Mutating a nanobody against a DUF4377 domain-containing protein

The target is a DUF4377 domain-containing protein from Flavobacteriaceae: MKNAILLLLAALIFSCSATDESITSEEVDLAVDHYKTTSAYNGTAFVIYENGSLGDENARVYGQIDNFNFEPGYTYSLRATKTTTENAGTNTKTIRYKATSMDSRQAVRPDAEFRIPMIKFINGRGMATFIRRQADSTFILGNEIPFKCNYFCPDLDRAIEQKNEVTGIFKHGPDGSYLLMSLLD

The starting binder is a nanobody, numbered sequentially along its chain: EVQLVESGGGLVQPGGSLRLSCTTSTSIRSFIATGWYRQAPGKQRELVASISLFGATKYADSMKGRFTISRDNARNTVFLEMNNLTTEDTAVYYCNARMEGPLDGYLYYWGQGTQVTVSS

This is the structural model for those sequences.
Amino acid sequence: MKNAILLLLAALIFSCSATDESITSEEVDLAVDHYKTTSAYNGTAFVIYENGSLGDENARVYGQIDNFNFEPGYTYSLRATKTTTENAGTNTKTIRYKATSMDSRQAVRPDAEFRIPMIKFINGRGMATFIRRQADSTFILGNEIPFKCNYFCPDLDRAIEQKNEVTGIFKHGPDGSYLLMSLLD
Amino acid sequence: EVQLVESGGGLVQPGGSLRLSCTTSTSIRSFIATGWYRQAPGKQRELVASISLFGATKYADSMKGRFTISRDNARNTVFLEMNNLTTEDTAVYYCNARMEGPLDGYLYYWGQGTQVTVSS
């Protein structure tokens, strides 16, 4: 009798834990921008647009894409599987993309400019820094992408020390690097 | 926990104006985009306007020119100015915000809504 009661209790505990997650999948079209931005959770992230026009800042999301060979300086049109995991117990939703085909890519102008927050407020963490100095004239973004700081190297050091919010305007540099062209307040 | 609190709704005559406010409990710069949706009785919730982190605006076609979205980062507030209102603008207006989540995903937040009634 005692062993049968213990087995029943173990089964109930396991069963409750298994029902808090739901997983759904769908096929989506993605447009992927020509640069990566900073991510609070993954260092860097792709700039992604679902089922919509590239460049709509109100539709963009930041995320990762599995099975995708990204080359900076190109915009991409992809077909992807979107997997949504919802956890009712924690009220969270996680979205993952896996590329199933690359439909096209298009080179951007060499002088295309793009904006990346380098020091930004993160809910639950406060002001957070996503850059660090790598050498006299270079920093690294999200522990992944080197960039030349040009005339702004001392400004970046000061912003890091003071935890000031800063966004940079960049261009593409050689070998997948970036060039910092100006700072936004 | 993130909270969005709307205010500024009410009863207004056709042709009138209202300004809605949505105040966020965290820095508004935490959000990739913020905006307004509305839902009339028996209809689906629809986009009215949104504004991105960097200030780009988007409007539903029927609201363009009558409605203006803006934000005040220092006060953590997003506004919707509504002009030339008609009875078809009667709805509950909801503030919405989207941010990168603490997990490999993203989050949407909704306010509780504010009623706008356009009636003679």
């Amino acid at each position: 009798m005692k062993n049968a009661i213990l087995l029943l209790l173990a089964a109930l505990i396991f069963s409750c834990s298994a029902t808090d997650e739901s997983i759904t999948s769908e096929e989506v079209d993605l447009a992927v921008d020509h640069y990566k931005t900073t991510s609070a959770y993954n260092g860097t992230a792709f700039v992604i647009y679902e089922n919509g026009s590239l460049g709509d800042e109100n539709a963009r999301v930041y995320g990762q894409i599995d099975n995708f060979n990204f080359e900076p300086g190109y915009t991409y049109s992809l077909r992807a599987t979107k997997t949504t995991t919802e956890n009712a117990g924690t009220n969270t939703k996680t979205i993952r993309y896996k590329a199933t085909s690359m439909d096209s890519r298009q080179a951007v102008r060499p002088d295309a400019e793009f904006r990346i927050p380098m020091i930004k407020f993160i809910n639950g963490r406060g002001m957070a820094t996503f850059i660090r100095r790598q050498a006299d004239s270079t920093f690294i973004l999200g522990n992944e992408i080197p960039f030349k700081c040009n005339y702004f190297c001392p400004d970046l050091d000061r912003a890091i020390e003071q935890k000031n919010e800063v966004t940079g305007i960049f261009k593409h540099g050689p070998d997948g690097s970036y060039l910092l062209m100006s700072l936004l307040d | 926990e993130v909270q969005l609190v709307e205010s500024g709704g009410g009863l207004v005559q056709p042709g009138g104006s209202l300004r809605l406010s949505c105040t966020t409990s965290t820095s508004i710069r935490s959000f990739i985009a913020t905006g307004w949706y509305r839902q009339a009785p028996g209809k689906q919730r629809e986009l009215v306007a949104s504004i991105s982190l960097f200030g780009a605006t988007k409007y539903a076609d029927s609201m363009k020119g009558r409605f203006t979205i803006s934000r005040d980062n220092a006060r953590n507030t997003v506004f919707l100015e509504m002009n030339n209102l008609t009875t078809e603008d009667t709805a509950v207006y909801y503030c919405n915000a989207r941010m990168e989540g603490p997990l490999d995903g993203y989050l949407y937040y909704w306010g509780q809504g504010t009623q706008v009634t356009v009636s003679s």

All structures and outcomes here are computed predictions rather than measurements.

Problem: Does changing the binder's isoleucine 51 to valine, in CDR2, reduce its predicted affinity for the target?

Solution: No, affinity seems steady. Position 51 hydrogen bonds to the target's Asn58 through the backbone, which valine does just as well, so the slightly shorter side chain probably matters little. The starting design remains the running best.

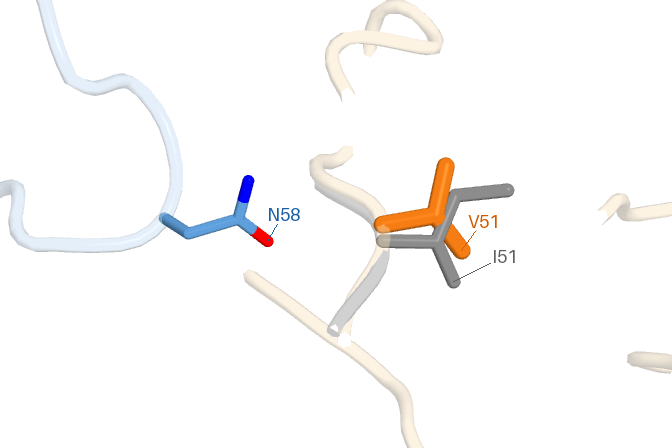
Isoleucine 51 to valine beside the target's Asn58, with the old side chain gray, the new one orange and target residues blue. The close-ups each come from a single predicted structure, whose polar contacts are dashed; the discussion ignores those that don't recur across predictions.

Problem: Is the mutant with leucine 107 to threonine, in CDR3, expected to bind the target worse?

Solution: No, better. Leucine has no consistent contact with the target, while threonine grazes the target's Asn91 and Thr92. Elsewhere, the binder's Thr26 now rests against the target's Asn123, and its Leu103 gains a backbone hydrogen bond to the target's Asn42. A small, polar side chain may suit these polar neighbours and help the loop settle. This mutant becomes the running best.

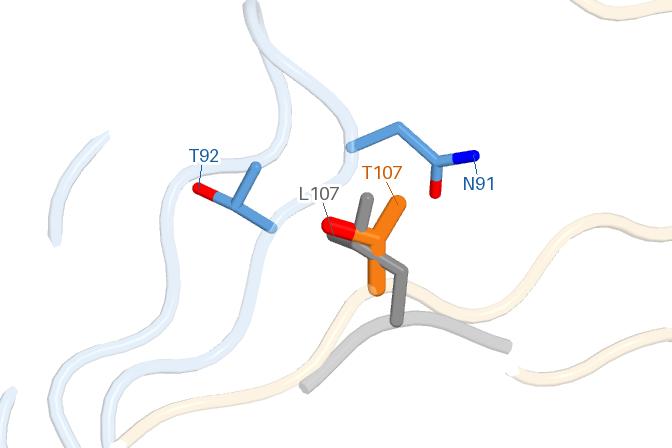
Leucine 107 to threonine, with the target's Asn91 and Thr92.

Problem: Is threonine 107 to aspartate, at the same CDR3 position, worth pursuing for binding?

Solution: No, it is predicted to bind worse. Aspartate only brushes the target's Thr92 and Asn123. The binder's Arg29 and Tyr106 pick up contacts, but in CDR1 its Thr26 and Ser27 lose their hold on the target's Asn123 and Phe121. The charge may shift how the binder sits, at the expense of CDR1. Threonine stays.

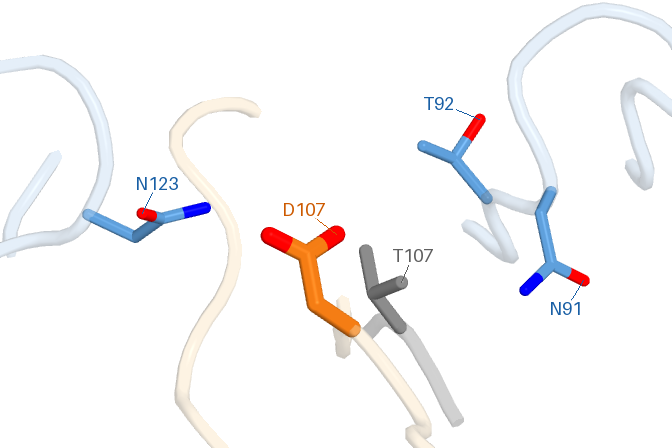
Threonine 107 to aspartate, with the target's Asn91, Thr92 and Asn123.

Problem: With isoleucine 32 to aspartate in CDR1, does the modelled binder still hold onto the target as well as before?

Solution: No, it is predicted to hold on far less well, and cannot be placed reliably on the target. Isoleucine lies against the ring of the target's Tyr62. Aspartate probably gives up that hydrophobic contact and brings a charge that is costly to shield from water. Isoleucine is kept.

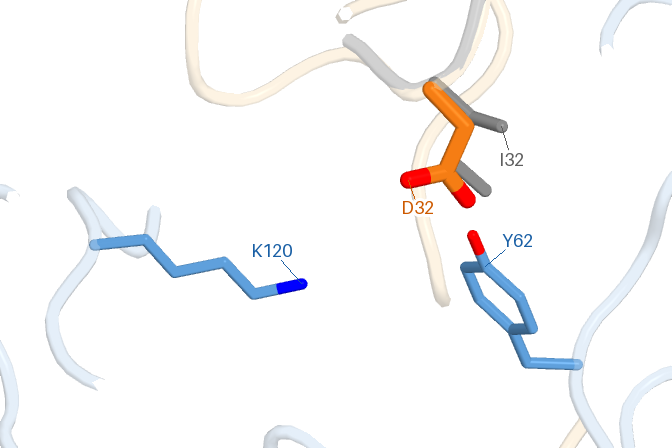
Isoleucine 32 to aspartate, with the target's Tyr62 and Lys120.

Problem: Do alanine 33 to valine in CDR1 and tyrosine 108 to phenylalanine in CDR3 together reduce the predicted affinity?

Solution: No, affinity seems about the same. Valine presses against the target's Asn58, which alanine only skims. Phenylalanine turns a faint contact with the target's Asn91 into a hydrogen bond between backbones and packing along Asn91, Thr92 and Lys93. Meanwhile the binder's Leu103 loses its bond to the target's Asn42. Added contacts need not add up to an improvement, and neither mutation is carried forward.

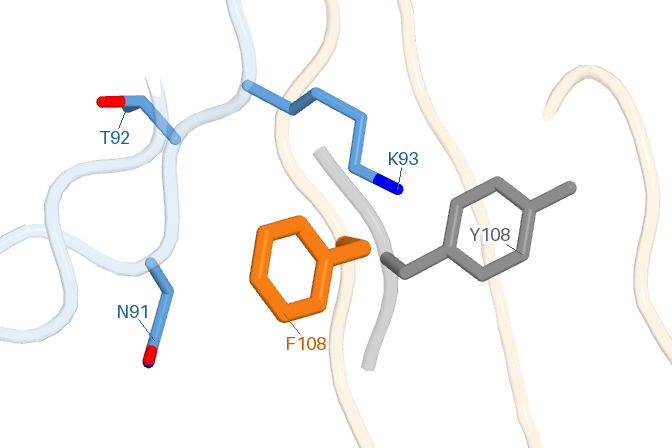
Tyrosine 108 to phenylalanine, with the target's Asn91, Thr92 and Lys93.

Problem: Is the mutant with alanine 56 to aspartate, in CDR2, expected to bind the target worse?

Solution: Yes, worse. Aspartate keeps alanine's packing against the target's Glu57 and backbone bond to Asn58, and adds a salt bridge to the target's Arg115. However, it also puts a negative charge beside Glu57. The binder's Ser52 loses its hydrogen bond to that glutamate, and its Phe54 no longer rests on it. Repulsion and the disturbed neighbours probably outweigh the salt bridge, and alanine stays.

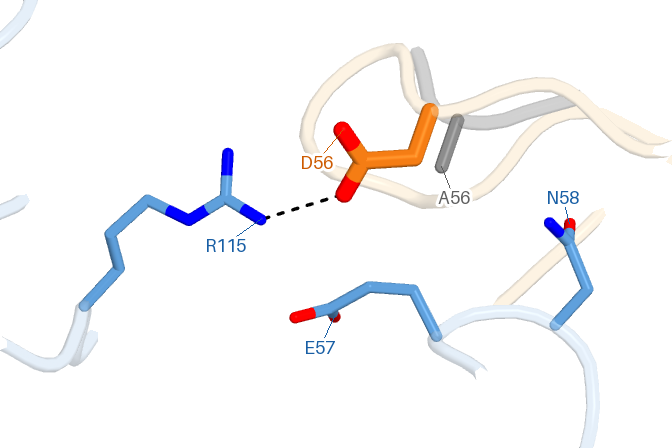
Alanine 56 to aspartate, with the target's Glu57, Asn58 and Arg115.

Problem: Is phenylalanine 54 to methionine, in CDR2, worth pursuing for binding?

Solution: No, predicted binding is much worse, with no dependable arrangement of the two proteins. The phenylalanine ring nestles among the target's Glu57, Arg115, Pro117 and Thr167. Methionine is also hydrophobic, but it is narrow and flexible, which suggests that this site needs the broad, rigid face of a ring. The running best is unchanged.

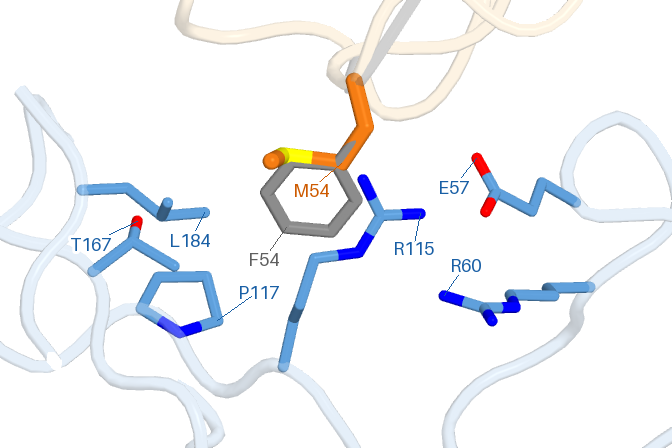
Phenylalanine 54 to methionine, overlaid on the earlier design's pose, with target residues including Glu57, Arg115, Pro117 and Thr167.

Problem: With serine 52 to proline in CDR2, does the modelled binder still hold onto the target as well as before?

Solution: No, its predicted hold is far weaker, and its position on the target becomes uncertain. Serine sits against the target's Glu57, hydrogen bonds to it, and makes a backbone bond to the target's Asn58. Proline has neither a hydroxyl nor a backbone amide hydrogen, and it restricts the loop's shape, so it probably breaks this network. Serine is retained.

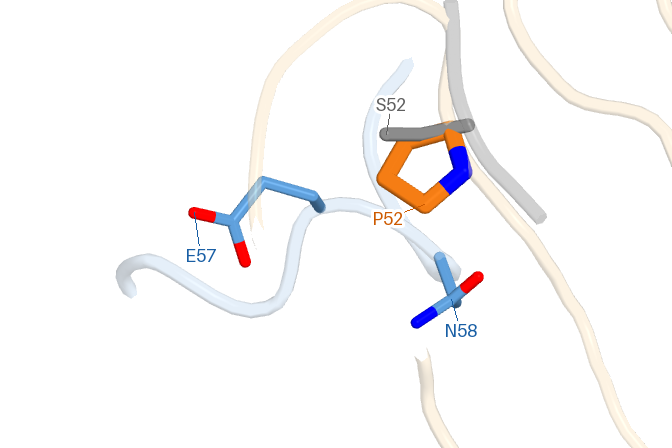
Serine 52 to proline, with the target's Glu57 and Asn58.

Problem: Does phenylalanine 54 to glutamate, in CDR2, reduce the predicted affinity?

Solution: Yes, affinity seems to fall sharply, and no trustworthy complex emerges. Glutamate might in principle pair with the target's Arg115, but it would also lie near the target's Glu57, and it removes the ring that covers Pro117 and Thr167. Since uncharged methionine also fares badly, losing the ring is the likeliest shared cause. Phenylalanine stays.

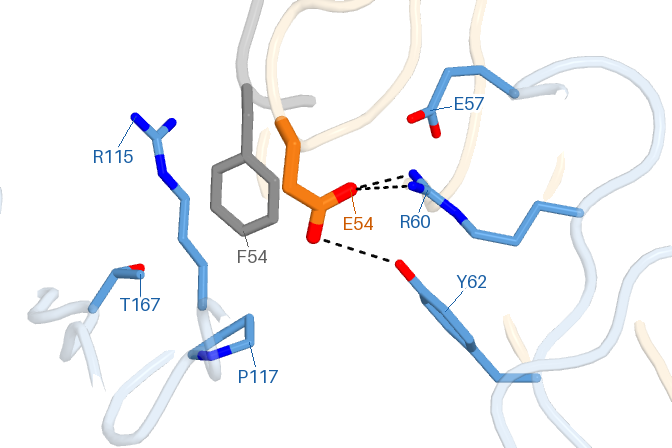
Phenylalanine 54 to glutamate, with target residues including Glu57, Arg115, Pro117 and Thr167.

Problem: Is the mutant with proline 102 to tyrosine, in CDR3, expected to bind the target worse?

Solution: Yes, worse. Both side chains lie against the target's Tyr41, but the surroundings rearrange. The binder's Glu100 stops packing against Tyr41, and its Thr26 lets go of the target's Asn123. New contacts, including a salt bridge from Glu100 to the target's Lys120, do not appear to compensate. Proline's compact, stiff ring may keep CDR3 in a favorable shape, and it remains in the running best.

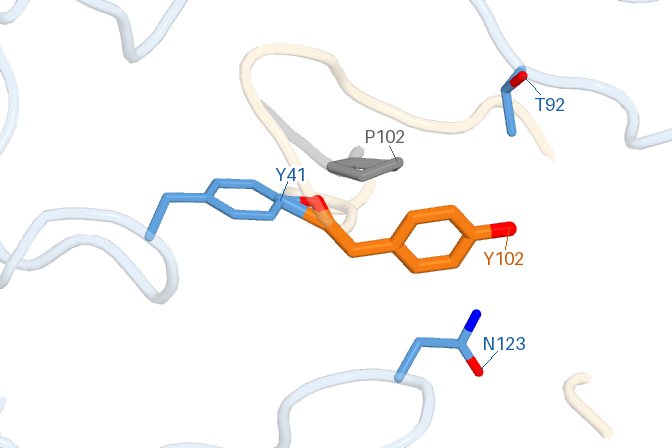
Proline 102 to tyrosine, with the target's Tyr41, Thr92 and Asn123.

Problem: Is leucine 53 to phenylalanine, in CDR2, worth pursuing for binding?

Solution: Yes, it is predicted to bind better. Leucine makes no lasting contact, whereas phenylalanine reaches the target's Pro117, which the binder's Phe54 also touches. Aromatic rings stack well against proline, a plausible source of the gain. Elsewhere, the binder's Thr107 settles against the target's Thr92, and its Leu103 loses the bond to the target's Asn42. This mutant, which retains Thr107, is the new running best.

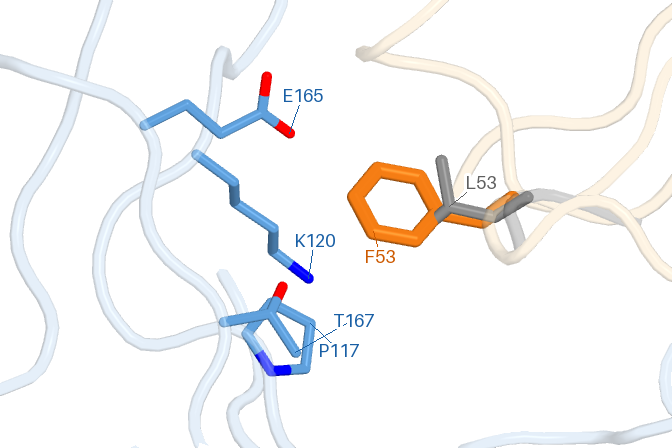
Leucine 53 to phenylalanine, with the target's Pro117, Lys120, Glu165 and Thr167.

Problem: With aspartate 104 to asparagine in CDR3, does the modelled binder still hold onto the target as well as before?

Solution: Yes, about as well. Asparagine keeps the hydrogen bond to the target's Asn42 and the packing against Gln64, though the backbone bond to the target's Ile95 disappears. The remaining partners are neutral and polar, so the charge is probably dispensable. With nothing gained, aspartate stays.

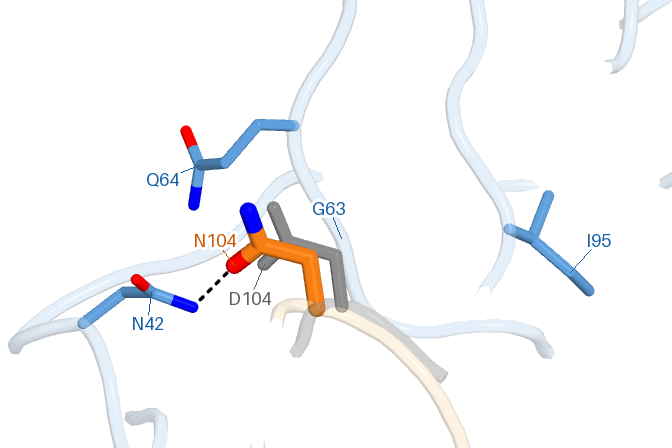
Aspartate 104 to asparagine, with the target's Asn42, Gly63, Gln64 and Ile95.

Problem: Does tyrosine 108 to phenylalanine, now made alone in CDR3, reduce the predicted affinity?

Solution: No, affinity seems steady. In the current running best, tyrosine hydrogen bonds to the target's Glu86, pairs backbones with Asn91, and rests on Asn91 and Thr92. Phenylalanine loses the Glu86 bond, keeps the rest and adds contact with the target's Lys93. The hydroxyl appears to contribute little overall, and the mutation is not adopted.

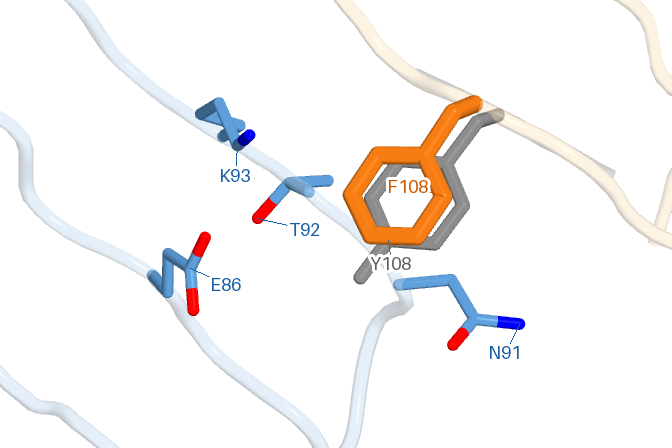
Tyrosine 108 to phenylalanine, with the target's Glu86, Asn91, Thr92 and Lys93.

Problem: Is the mutant with tyrosine 108 to valine, in CDR3, expected to bind the target worse?

Solution: No, about equally. Valine keeps none of tyrosine's regular contacts with the target's Glu86, Asn91 and Thr92, so the contacts alone do not explain the result. Together with the phenylalanine mutants, it suggests that position 108 can touch the target without supporting much of the interface. The running best keeps tyrosine.

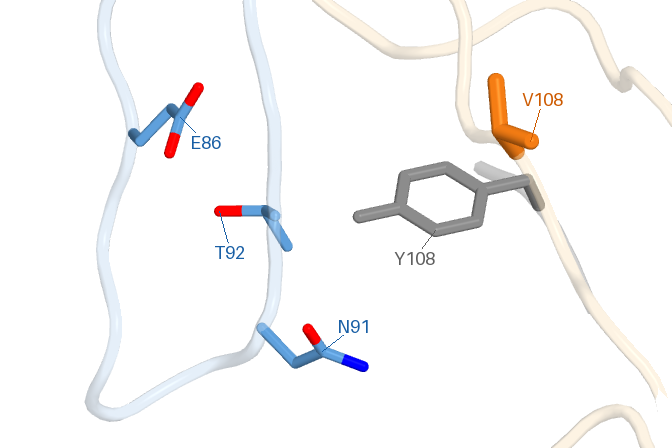
Tyrosine 108 to valine, with the target's Glu86, Asn91 and Thr92.

Problem: Is phenylalanine 53 to isoleucine, in CDR2, worth pursuing for binding?

Solution: No, it is predicted to bind worse. Isoleucine loses the contact with the target's Pro117 and, like the original leucine, finds no stable partner. Hydrophobic character alone seems insufficient here, and the reach and flat face of the ring probably make the difference. Phenylalanine is kept.

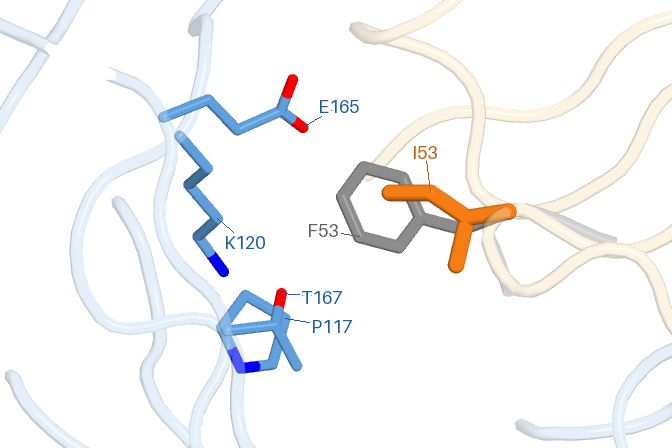
Phenylalanine 53 to isoleucine, with the target's Pro117, Lys120, Glu165 and Thr167.

Problem: With leucine 103 to asparagine and tyrosine 106 to glutamate, both in CDR3, does the modelled binder still hold onto the target as well as before?

Solution: Yes, and it is predicted to hold on even better. Asparagine only grazes the target's Thr94, where leucine packs. Glutamate keeps the backbone pairing with the target's Lys93 but gives up tyrosine's other hydrogen bond to it and the packing against Lys93 and Ile95. The binder's Thr107 also loses its packing against the target's Thr92.

These losses do not explain the gain. A negative charge near Lys93 might help, although no salt bridge is seen, and neither mutation can be credited alone. Both enter the running best.

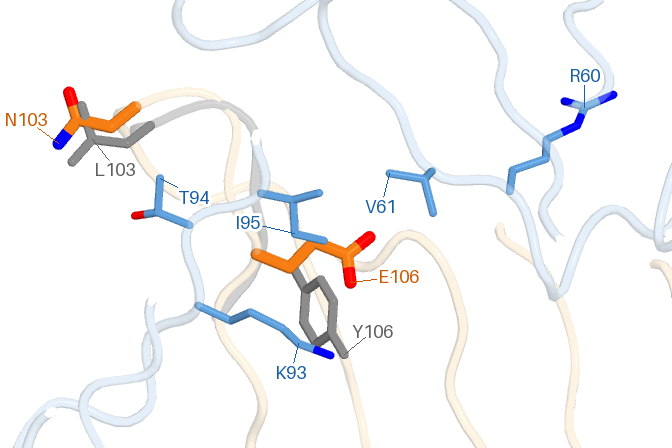
Tyrosine 106 to glutamate and leucine 103 to asparagine, with target residues including Lys93, Thr94 and Ile95.

Problem: Do glutamate 100 to tryptophan and asparagine 103 to tyrosine, both in CDR3, reduce the predicted affinity?

Solution: Yes, affinity seems to drop greatly, and the binder has no reliable placement. Glutamate hydrogen bonds to the target's Ser39 and the backbone of Ala40, and lies against Ser39 and Tyr41, while asparagine has just a light contact with the target's Thr94. Losing the glutamate's bonds is a plausible cause, but either bulky ring could crowd the interface, and their effects cannot be separated. Neither is kept.

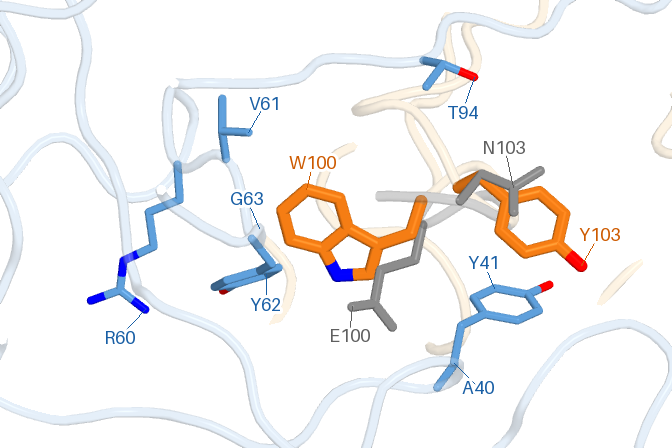
Glutamate 100 to tryptophan and asparagine 103 to tyrosine, overlaid on the earlier design's pose, with target residues including Ala40, Tyr41 and Thr94.

Problem: Is the mutant with serine 50 to arginine, in CDR2, expected to bind the target worse?

Solution: Yes, far worse, and the modelled complex is no longer credible. Serine hydrogen bonds to the target's Asn58, which is also closely held by the binder's Ile51, Ser52, Ala56, Lys58 and Arg98. A long, charged arginine probably cannot fit in this busy spot. Serine stays.

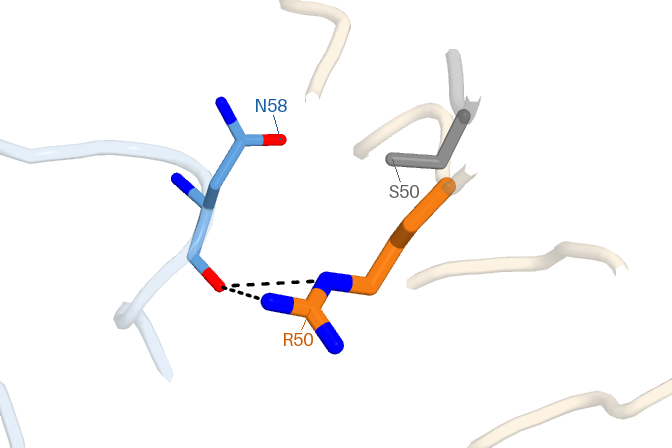
Serine 50 to arginine, with the target's Asn58.

The best design overall carries leucine 53 to phenylalanine, leucine 103 to asparagine, tyrosine 106 to glutamate and leucine 107 to threonine. It is predicted to bind far better than the starting nanobody, with a confidently modelled interface.

Its sequence is: EVQLVESGGGLVQPGGSLRLSCTTSTSIRSFIATGWYRQAPGKQRELVASISFFGATKYADSMKGRFTISRDNARNTVFLEMNNLTTEDTAVYYCNARMEGPNDGETYYWGQGTQVTVSS

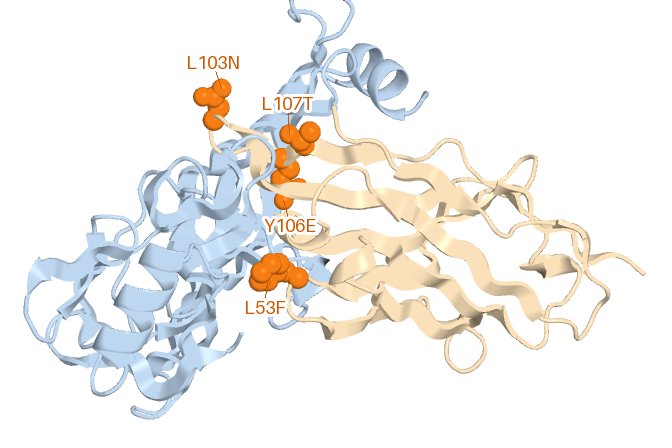
The whole final complex, with the target pale blue, the binder pale orange and the side chains that differ from the start as orange spheres.

The predictions favor a binder whose CDR2 fits closely around the target's Glu57 and Asn58, with small serines for hydrogen bonding at binder positions 50 and 52 and an uncharged alanine at 56. They favor aromatic rings at 53 and 54 against the target's Pro117, and a hydrophobic isoleucine at 32 against its Tyr62. In CDR3, they favor keeping the binder's Glu100 and Pro102 by the target's Ser39 to Tyr41, a small neutral threonine at 107, and the polar pair of Asn103 and Glu106. Binder positions 51, 104 and 108 tolerate the substitutions tried.

The predictions argue against a negative charge at binder positions 32, 54, 56 or 107, arginine at 50, proline at 52, and giving up either CDR2 ring. They also disfavor large aromatic side chains at 102, or at 100 and 103 together.